# Mutating an antibody against a glycoside hydrolase family 13 N-terminal domain

The surface this antibody covers is a patchwork of strands and loops. The strands offer nonpolar side chains flanked by arginines, while the loops present aspartates and exposed backbone around glycines and prolines. It belongs to a glycoside hydrolase family 13 N-terminal domain-containing protein from Actinomycetes, and the sequence shown may be just one domain of that protein.

Target: MSDTRPGDPYLLGATWDGQGTNFAVYSSAGAYGGEVVLYLFDDNGRETRVPLAVDCDIWHARVPDVGPGQRYGFRASGPYD

Starting antibody Fv: VH: QVQLQESGPGLVAPSQSLSITCTVSGFSETYHSVNWVRQPPGKGLEWLGMINYYGYTSYNSALKSRLSISKDNSKSQVFLKMNSLHTDDTARYYCARSKYYYFAYWGQGTTLTVSS VL: DIVLTQSPASLSASVGETVTITCRASGNIYYLLAWYQQKQGKSPQLLVYSVDNLADGVPSRFSGSGSGTQYSLKINSLQPEDFGSYYCQHVDDYSRTFGGGTKLEIK

Here is the predicted structure of the unmutated complex.
């Protein structure tokens, strides 16, 4: 919560604006007590986890200094998957 | 292996301009930003500005009117220009390469002395 | 622009002690905080990123914490190689702000 930088939840997907990237994805994982986490991957496959804020099932964050060509993914967690 | 090395004039007179070059070597990814940081003798770190891979720049607001950062991707070089130098600009100047929002790679720095 | 206030400005401690350095931000900086160590005559080195993640090769006696506007770097069981200066840093879209630094001297 306080450890995330909220994005714009209305810009679904990954949106670059020259200074950073907005990430937003829809997921109902919160209804099951789960969460969604953004992962950023470097050329060596190392992961950086970015926690997301949530508004109405849209999980979002803004990440400075990330742009086109950055590999990323979202992972949802919950009791069952 | 990412490496950065600064080169500059060493000594410059007041009111003149500074040009420092950061040469980046090593082949990993091209998505990083290059940042300029200076440190006056015995004092702390001061961020000056940055340029990302796509050419977008941002600058320390207190120094913005005197700074210009540019690059030459074909030579893997980033340039810092600072105009209207005064003795308070005496410092060690570093370039650093950021990934995401932290500076993982730093050059050794080059000292600039502004003196008559 | 965010202003970072580090305290203390200087600190003396003995080998084996535990110390805590603080960094207070003038506004919420979320996860976007890093710590750097600078030994005398050397370039700064990344120590902690995203508040509490240790950079590669950093001993586990270092730890970061905090949220909102208050952040800390803790060094357990100080070693002789830990003396030097420590800087917190905030990064956002258009600024990269360093704290004023903390000089750690070991006695």
């Amino acid at each position: 919560m306080s450890d995330t930088r909220p994005g714009d939840p209305y810009l679904l997907g990954a949106t670059w604006d020259g200074q950073g990237t907005n990430f937003a994805v829809y997921s109902s994982a919160g209804a099951y007590g789960g969460e969604v986490v953004l992962y950023l991957f470097d050329d060596n496959g190392r992961e950086t986890r970015v926690p997301l804020a949530v508004d109405c099932d849209i999980w979002h964050a803004r990440v400075p200094d990330v742009g086109p060509g950055q590999r990323y993914g979202f992972r949802a967690s919950g009791p069952y998957d | 292996q990412v490496q950065l090395q600064e080169s500059g004039p060493g000594l410059v007179a007041p009111s003149q301009s500074l040009s420092i070059t950061c040469t980046v070597s090593g082949f990993s990814e091209t998505y990083h930003s290059v940042n300029w940081v200076r440190q006056p003798p015995g004092k702390g770190l001061e961020w000056l500005g940055m340029i990302n891979y796509y050419g977008y720049t941002s600058y320390n607001s207190a120094l913005k009117s005197r700074l210009s950062i540019s690059k030459d991707n074909s030579k893997s070089q980033v340039f810092l220009k600072m105009n209207s130098l005064h003795t308070d600009d005496t410092a060690r100047y570093y370039c650093a390469r950021s990934k995401y929002y932290y500076f993982a790679y730093w050059g050794q720095g080059t000292t600039l002395t502004v003196s008559s | 622009d965010i202003v970072l206030t580090q305290s203390p400005a200087s600190l003396s401690a003995s080998v084996g002690e535990t110390v805590t350095i603080t960094c207070r931000a003038s506004g919420n900086i979320y996860y976007l905080l890093a710590w750097y160590q600078q030994k005398q005559g050397k370039s700064p080195q990344l120590l902690v990123y995203s508040v509490d993640n240790l950079a590669d090769g950093v001993p586990s006696r270092f730890s970061g914490s905090g949220s909102g506007t208050q952040y800390s770097l803790k060094i357990n069981s100080l070693q002789p190689e830990d003396f030097g200066s420590y800087y917190c840093q905030h990064v956002d879209d258009y600024s990269r702000t360093f704290g004023g630094g903390t000089k750690l001297e070991i006695k």

Numbering runs sequentially along each chain, without a standard antibody scheme. Antibody residues carry the prefix VH or VL, and residues without a prefix belong to the target. Every structure here, and every gain, loss or neutral effect, is a computed estimate rather than a measurement. Each design is built on the running best and compared with it, beginning with the starting Fv.

## Design 1: VH Y56R, VL N28I and VL Y31V

These three mutations underperform in silico. In the starting Fv, VH Y56 in CDR-H2 rests against W16 and G18. In CDR-L1, VL N28 grazes S2, and VL Y31 lies against D3 and P51. The variant cannot be placed reliably, so its contacts are unknown. Removing two contacting aromatic rings may be the cost, but no mutation can be singled out.

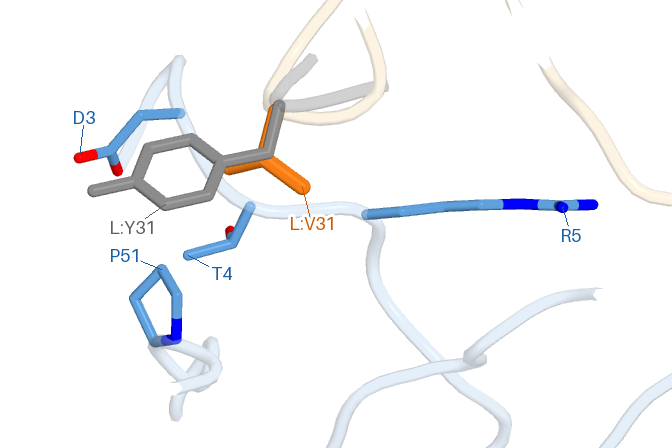
VL Y31V overlaid on the earlier pose near D3, T4, R5 and P51, with the old side chain gray, the new one orange and target residues blue. The close-ups each come from a single predicted structure, whose polar contacts are dashed; the discussion ignores those that don't recur across predictions.

## Design 2: VH S98T, VH Y100G and VL D93W

Predicted affinity is lower for this combination. In CDR-H3, VH S98 hydrogen-bonds to D65, and VH Y100 covers L40, T48 and Q70. VL D93 in CDR-L3 forms salt bridges with R5 and R62. No dependable pose emerges, though glycine cannot supply the ring's packing and tryptophan has no charge to offer the arginines.

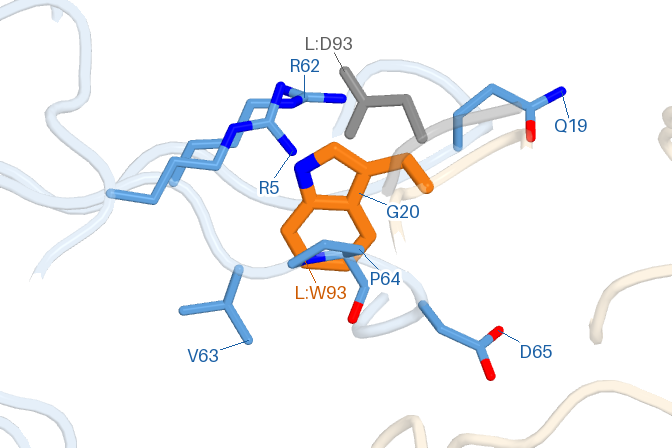
VL D93W overlaid on the earlier pose, near R5, R62 and D65.

## Design 3: VH K99N

VH K99N is predicted to boost binding. The CDR-H3 lysine forms a salt bridge with D42 but also sits close to the positive R46. Asparagine only brushes D42, and VH Y31 in CDR-H1 gains contact with Q70. Relief from charge repulsion plausibly outweighs the lost bridge, so judge an ion pair together with its neighbors. This design becomes the running best.

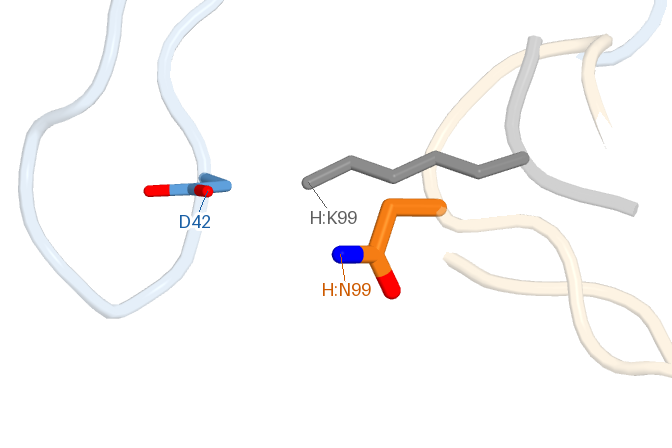
VH K99N beside D42.

## Design 4: VH Y56F, VH Y100F and VL D92T

This trio ranks worse. VH F56 keeps G18 but loses W16. VH F100 retains its packing but, lacking a hydroxyl, gives up the tyrosine's hydrogen bonds to the L40 and D42 backbone. In CDR-L3, VL D92T trades a salt bridge with R5 for a faint touch on P64. VH Y31 also leaves Q70. Any of these losses could contribute.

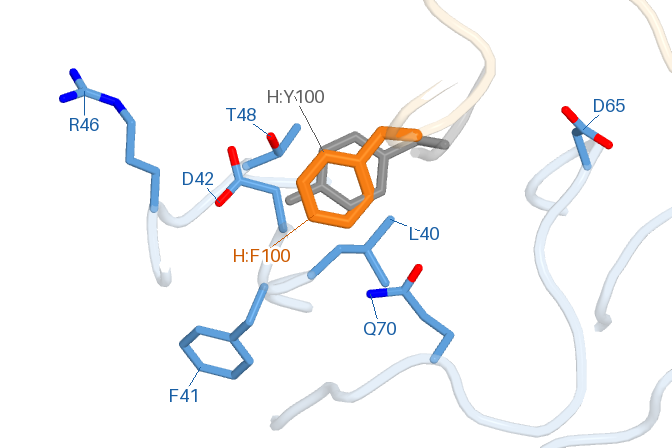
VH Y100F among L40, F41, D42, T48 and Q70.

## Design 5: VH S28T, VH N52I and VH Y100L

The predicted effect of these mutations is strongly negative. VH S28T in CDR-H1 drops a hydrogen bond to D43, and VH N52I in CDR-H2 drops one to the G18 backbone. VH L100 reaches only L40 and D42, without the tyrosine's hydrogen bonds. VH Y101 picks up V66, but VH Y31 loses both D65 and V66. The combined loss of polar anchors is a likely explanation.

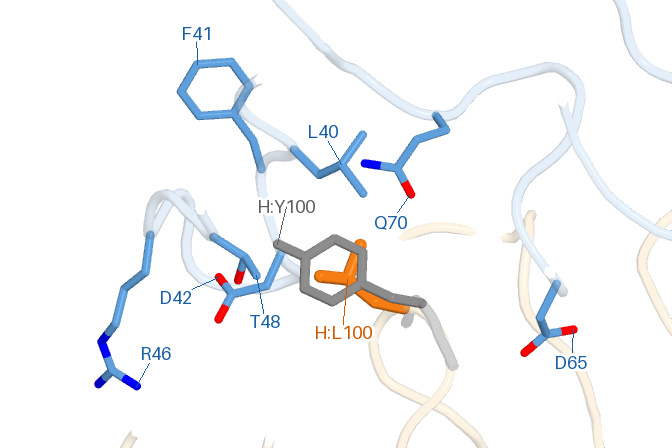
VH Y100L near L40, D42 and T48.

## Design 6: VH S33K

VH S33K sharply diminishes predicted binding. This CDR-H1 serine hydrogen-bonds to D65, and the lysine variant yields no trustworthy complex. Although its charge complements aspartate, lysine is probably too long for a space that serine already bridges.

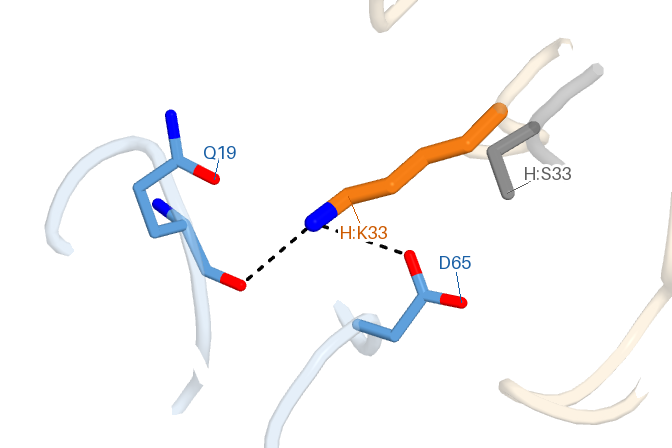
VH S33K with Q19 and D65.

## Design 7: VH Y101R

With VH Y101R, predicted affinity is much lower. The CDR-H3 tyrosine lies against V63 and P64, while the arginine variant's pose is too uncertain to read. A flexible, charged side chain presumably makes a poor cover for this nonpolar patch.

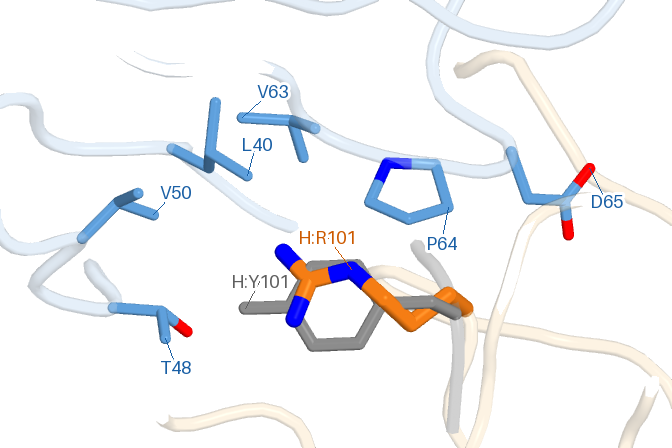
VH Y101R near V63, P64 and D65.

## Design 8: VH Y56I, VH Y100H and VL A55Y

Together, these mutations outperform the running best in silico. VH I56 preserves contact with both W16 and G18. VH H100 stays against L40 and T48, replacing the tyrosine's bonds to the target backbone with a hydrogen bond to T48. VL position 55 in CDR-L2 has no lasting contact before or after. Elsewhere, VL Y49 gains a bond to the E47 backbone, and VH Y101 loses V63.

Histidine's compact polar ring may suit this mixed surface, but the credit cannot be divided. All three mutations are carried forward.

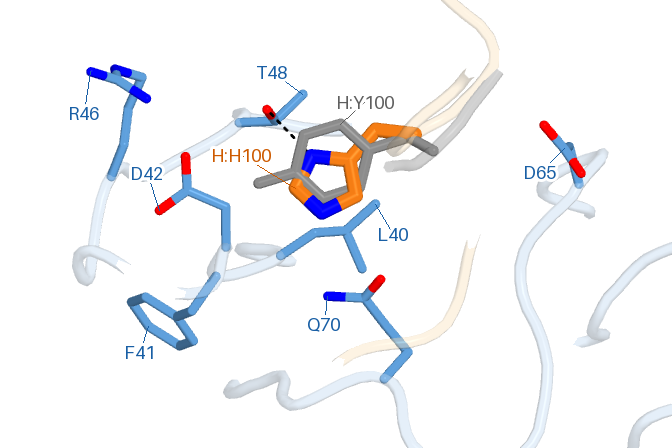
VH Y100H near L40, D42 and T48.

## Design 9: VH F27L and VH I56L

The pair is predicted to diminish binding. VH F27L in CDR-H1 removes a marginal contact with D43. VH L56 loses W16 and merely skims G18 and Q19. Leucine and isoleucine are the same size but branch differently, so shape may matter here, although the two mutations are not separated.

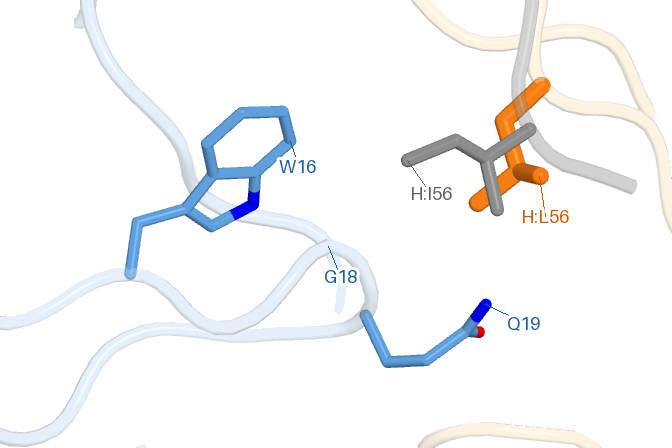
VH I56L with W16, G18 and Q19.

## Design 10: VL Y30G

VL Y30G ranks worse. The CDR-L1 tyrosine spreads across T4, R5 and P6, whereas glycine makes only glancing contact with D3, T4 and R5. The salt bridge from VL D93 to R5 also disappears, suggesting that the ring helps position that arginine.

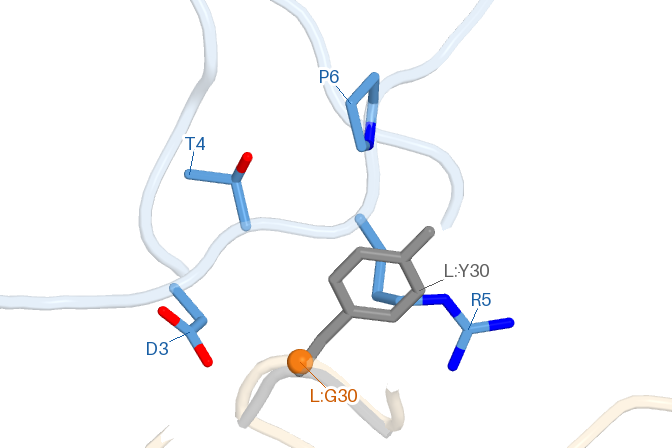
VL Y30G along D3, T4, R5 and P6.

## Design 11: VL L32F

VL L32F leaves predicted affinity essentially unchanged. In CDR-L1, leucine contacts P64, and phenylalanine extends to R5 and V63 as well. VH Y101 regains V63 and forms a backbone hydrogen bond to D65. Additional contacts evidently need not improve a prediction, and the running best keeps leucine.

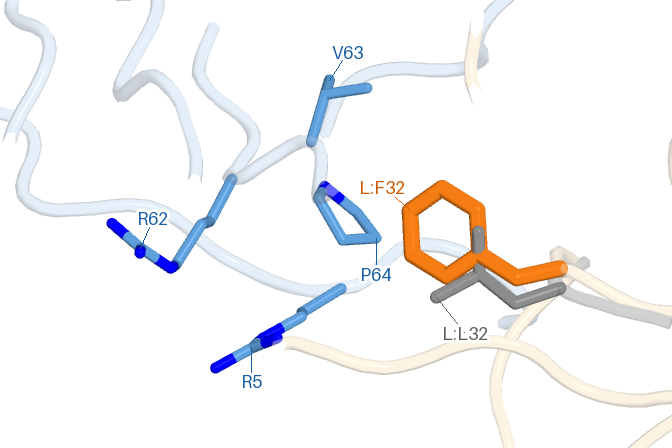
VL L32F with R5, V63 and P64.

## Design 12: VL Y30I

VL Y30I underperforms by a wide margin in silico. Isoleucine keeps R5 and P6 but loses T4, and the wider interface shifts. VH T30, VL Y31 and VL S50 gain hydrogen bonds to target backbone, while VH Y31 leaves Q70, VH I56 leaves W16 and VL Y94 leaves Q19. Both substitutions at VL Y30 suggest that a broad ring fits best, though the contacts do not clearly explain why isoleucine costs more than glycine.

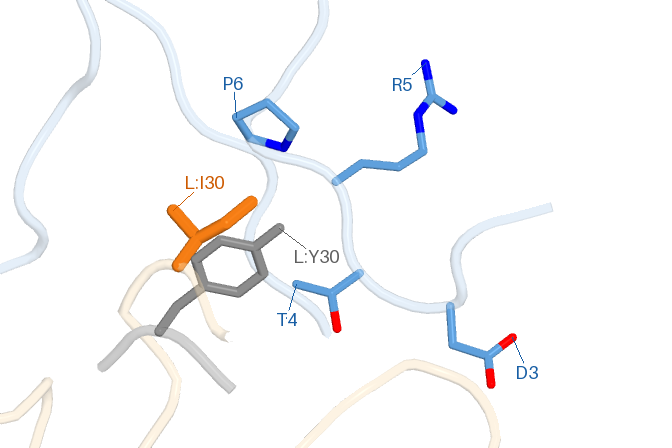
VL Y30I beside T4, R5 and P6.

## Design 13: VH F27P, VL I29V and VL Y49L

The predicted effect of this set is positive. VH P27 touches D43 as lightly as phenylalanine does, and VL position 29 in CDR-L1 stays out of steady contact. In the framework, VL L49 keeps T48 but loses the bond to the E47 backbone. The backbone of VL S50 gains a hydrogen bond to S2. These small shifts leave the improvement largely unexplained, though proline may stiffen CDR-H1. All three mutations join the running best.

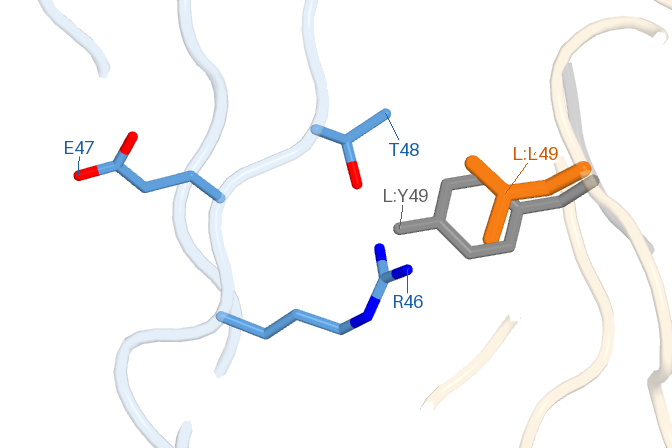
VL Y49L near R46, E47 and T48.

## Design 14: VH Y31T and VH S98N

Predicted affinity is lower with these two mutations. VH Y31 lies along D65, V66, G67 and Q70, with a backbone-to-backbone hydrogen bond to G69. Threonine contacts only P68 and G69, and VH I56 loses W16. Because VH N98 preserves the bond to D65, the missing ring is the likelier cause, though it is not tested alone.

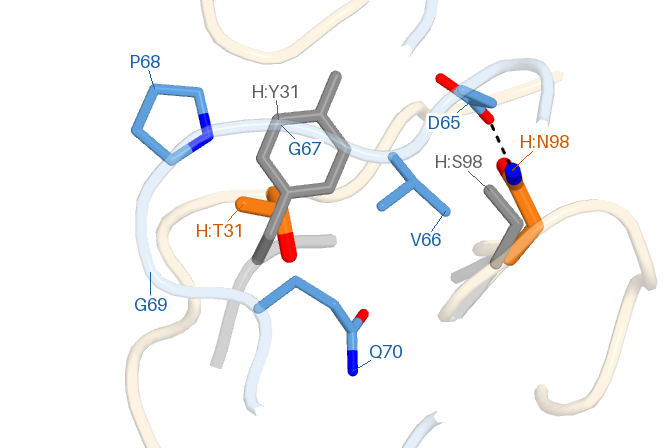
VH Y31T and VH S98N beside the target segment from D65 to Q70.

## Design 15: VH Y54W, VL L32Y and VL D52L

This combination ranks far worse. VH Y54 in CDR-H2 sits against W16 and P68 and hydrogen-bonds to the P68 backbone. VL L32 contacts P64, and VL D52 in CDR-L2 bonds to the M1 backbone. The variant has no reliable placement. Crowding by larger rings and lost hydrogen bonds are both possible causes.

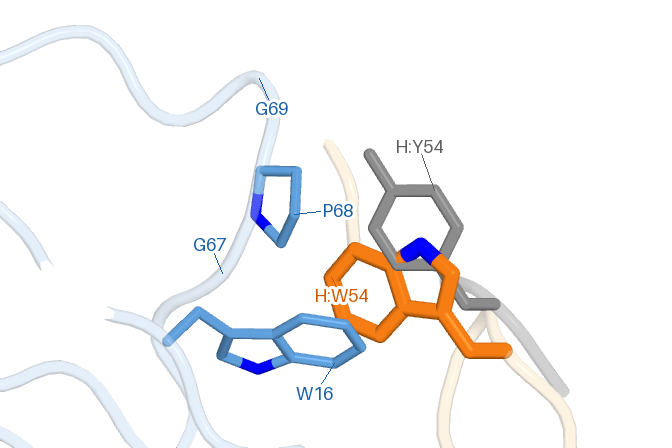
VH Y54W near W16, G67, P68 and G69.

## Design 16: VL V91A and VL S95D

These CDR-L3 mutations outperform the running best in silico. VL V91A removes a contact with P64, and VL position 95 has no stable contact as either residue. VH H100 now reaches V63 and P64 and hydrogen-bonds to the P64 backbone. Meanwhile, VH S98 releases D65, VH N99 leaves D42 and VL L49 leaves T48. The smaller alanine may make room for this rearrangement, though the aspartate could also contribute. Both mutations are kept.

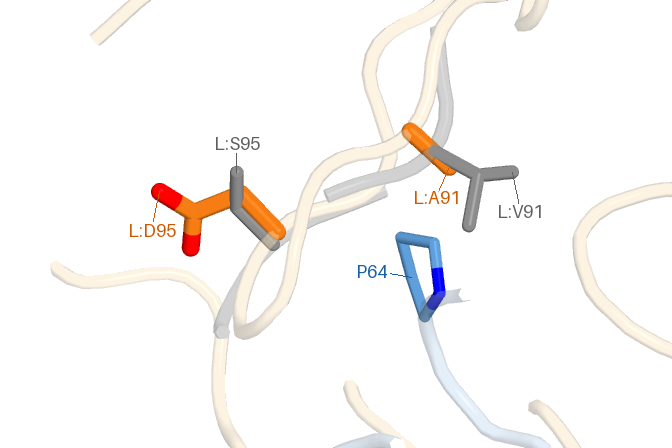
VL V91A and VL S95D, shown with P64.

## Design 17: VH P27F, VH H100F and VL Y55A

These mutations are predicted to diminish binding greatly. Two restore starting residues, removing contacts that have since developed: VH P27 with D43, and VL Y55 with R46. VH F100 adds T48 and V50 to the histidine's packing but cannot hydrogen-bond to the P64 backbone. VL Y31 also loses its backbone bond to D3. New contacts from VH S28 to D43 and VL L49 to T48 apparently fail to compensate, and the blame cannot be assigned to one mutation.

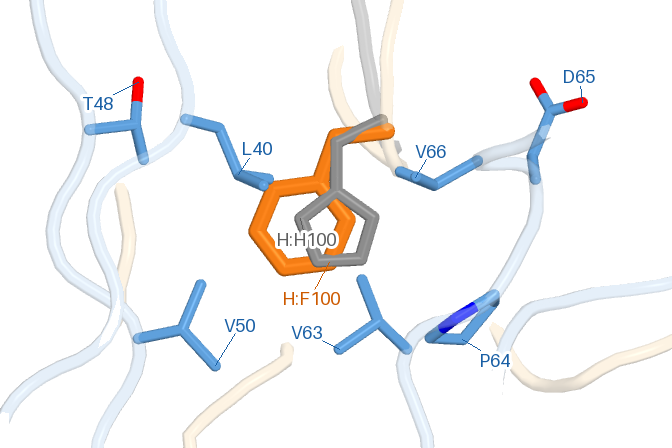
VH H100F among L40, T48, V50, V63, P64 and V66.

## Design 18: VH Y31H and VL N53Y

The two mutations rank much worse. VH Y31 hydrogen-bonds to D65 and lines the adjoining loop, while VL N53 in CDR-L2 just grazes R46. The variant's pose remains unresolved. Histidine may be too short to replace tyrosine, or the added VL ring may crowd the interface.

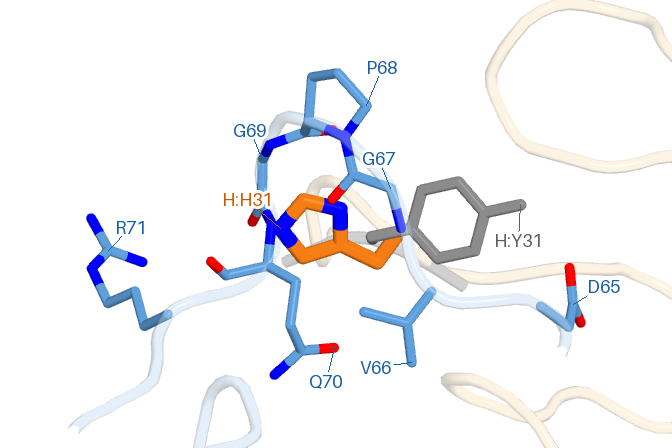
VH Y31H overlaid on the earlier pose, near D65, V66, G67, G69 and Q70.

## The overall best design

Design 16 is the overall best, ranking far better than the starting Fv, with a confidently predicted interface. It carries VH F27P, Y56I, K99N and Y100H, together with VL I29V, Y49L, A55Y, V91A and S95D.

Final antibody Fv: VH: QVQLQESGPGLVAPSQSLSITCTVSGPSETYHSVNWVRQPPGKGLEWLGMINYYGITSYNSALKSRLSISKDNSKSQVFLKMNSLHTDDTARYYCARSNHYYFAYWGQGTTLTVSS VL: DIVLTQSPASLSASVGETVTITCRASGNVYYLLAWYQQKQGKSPQLLVLSVDNLYDGVPSRFSGSGSGTQYSLKINSLQPEDFGSYYCQHADDYDRTFGGGTKLEIK

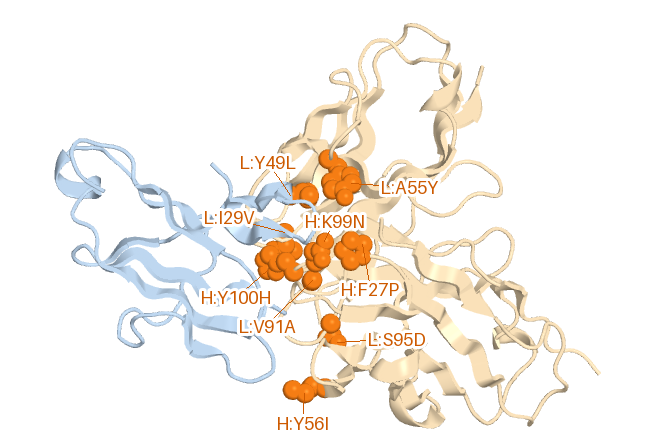
The whole final complex, with the target pale blue, the antibody pale orange and side chains that differ from the start as orange spheres.

## What this target wants from a binder

The predictions favor tyrosines along the target's loops: VL Y30 over D3 to R5, VH Y31 along D65 to Q70, and VH Y54 against W16 and P68. VH I56 also covers W16, and VL position 32 accepts leucine or phenylalanine beside P64. At the nonpolar patch of L40, V63, P64 and V66, the favored design uses VH H100, a ring that both packs and hydrogen-bonds, along with a small residue at VL position 91. Support for these last two choices comes only from combined mutations.

Polar groups need the right reach and surroundings. In the final model, VH S33 and VL R96 engage D65, while VH T30 and VH R97 engage D43. VH N52 bonds to the G18 backbone. VL D93 pairs with R5 and R62, and VL D56 with R46. Near R46, neutral asparagine at VH position 99 is predicted to serve better than lysine.

The predictions argue against lysine at VH position 33, arginine at VH position 101, and glycine or isoleucine in place of VL Y30. Less directly, they discourage shrinking VH Y31 or trading hydrogen bonds and salt bridges for nonpolar bulk.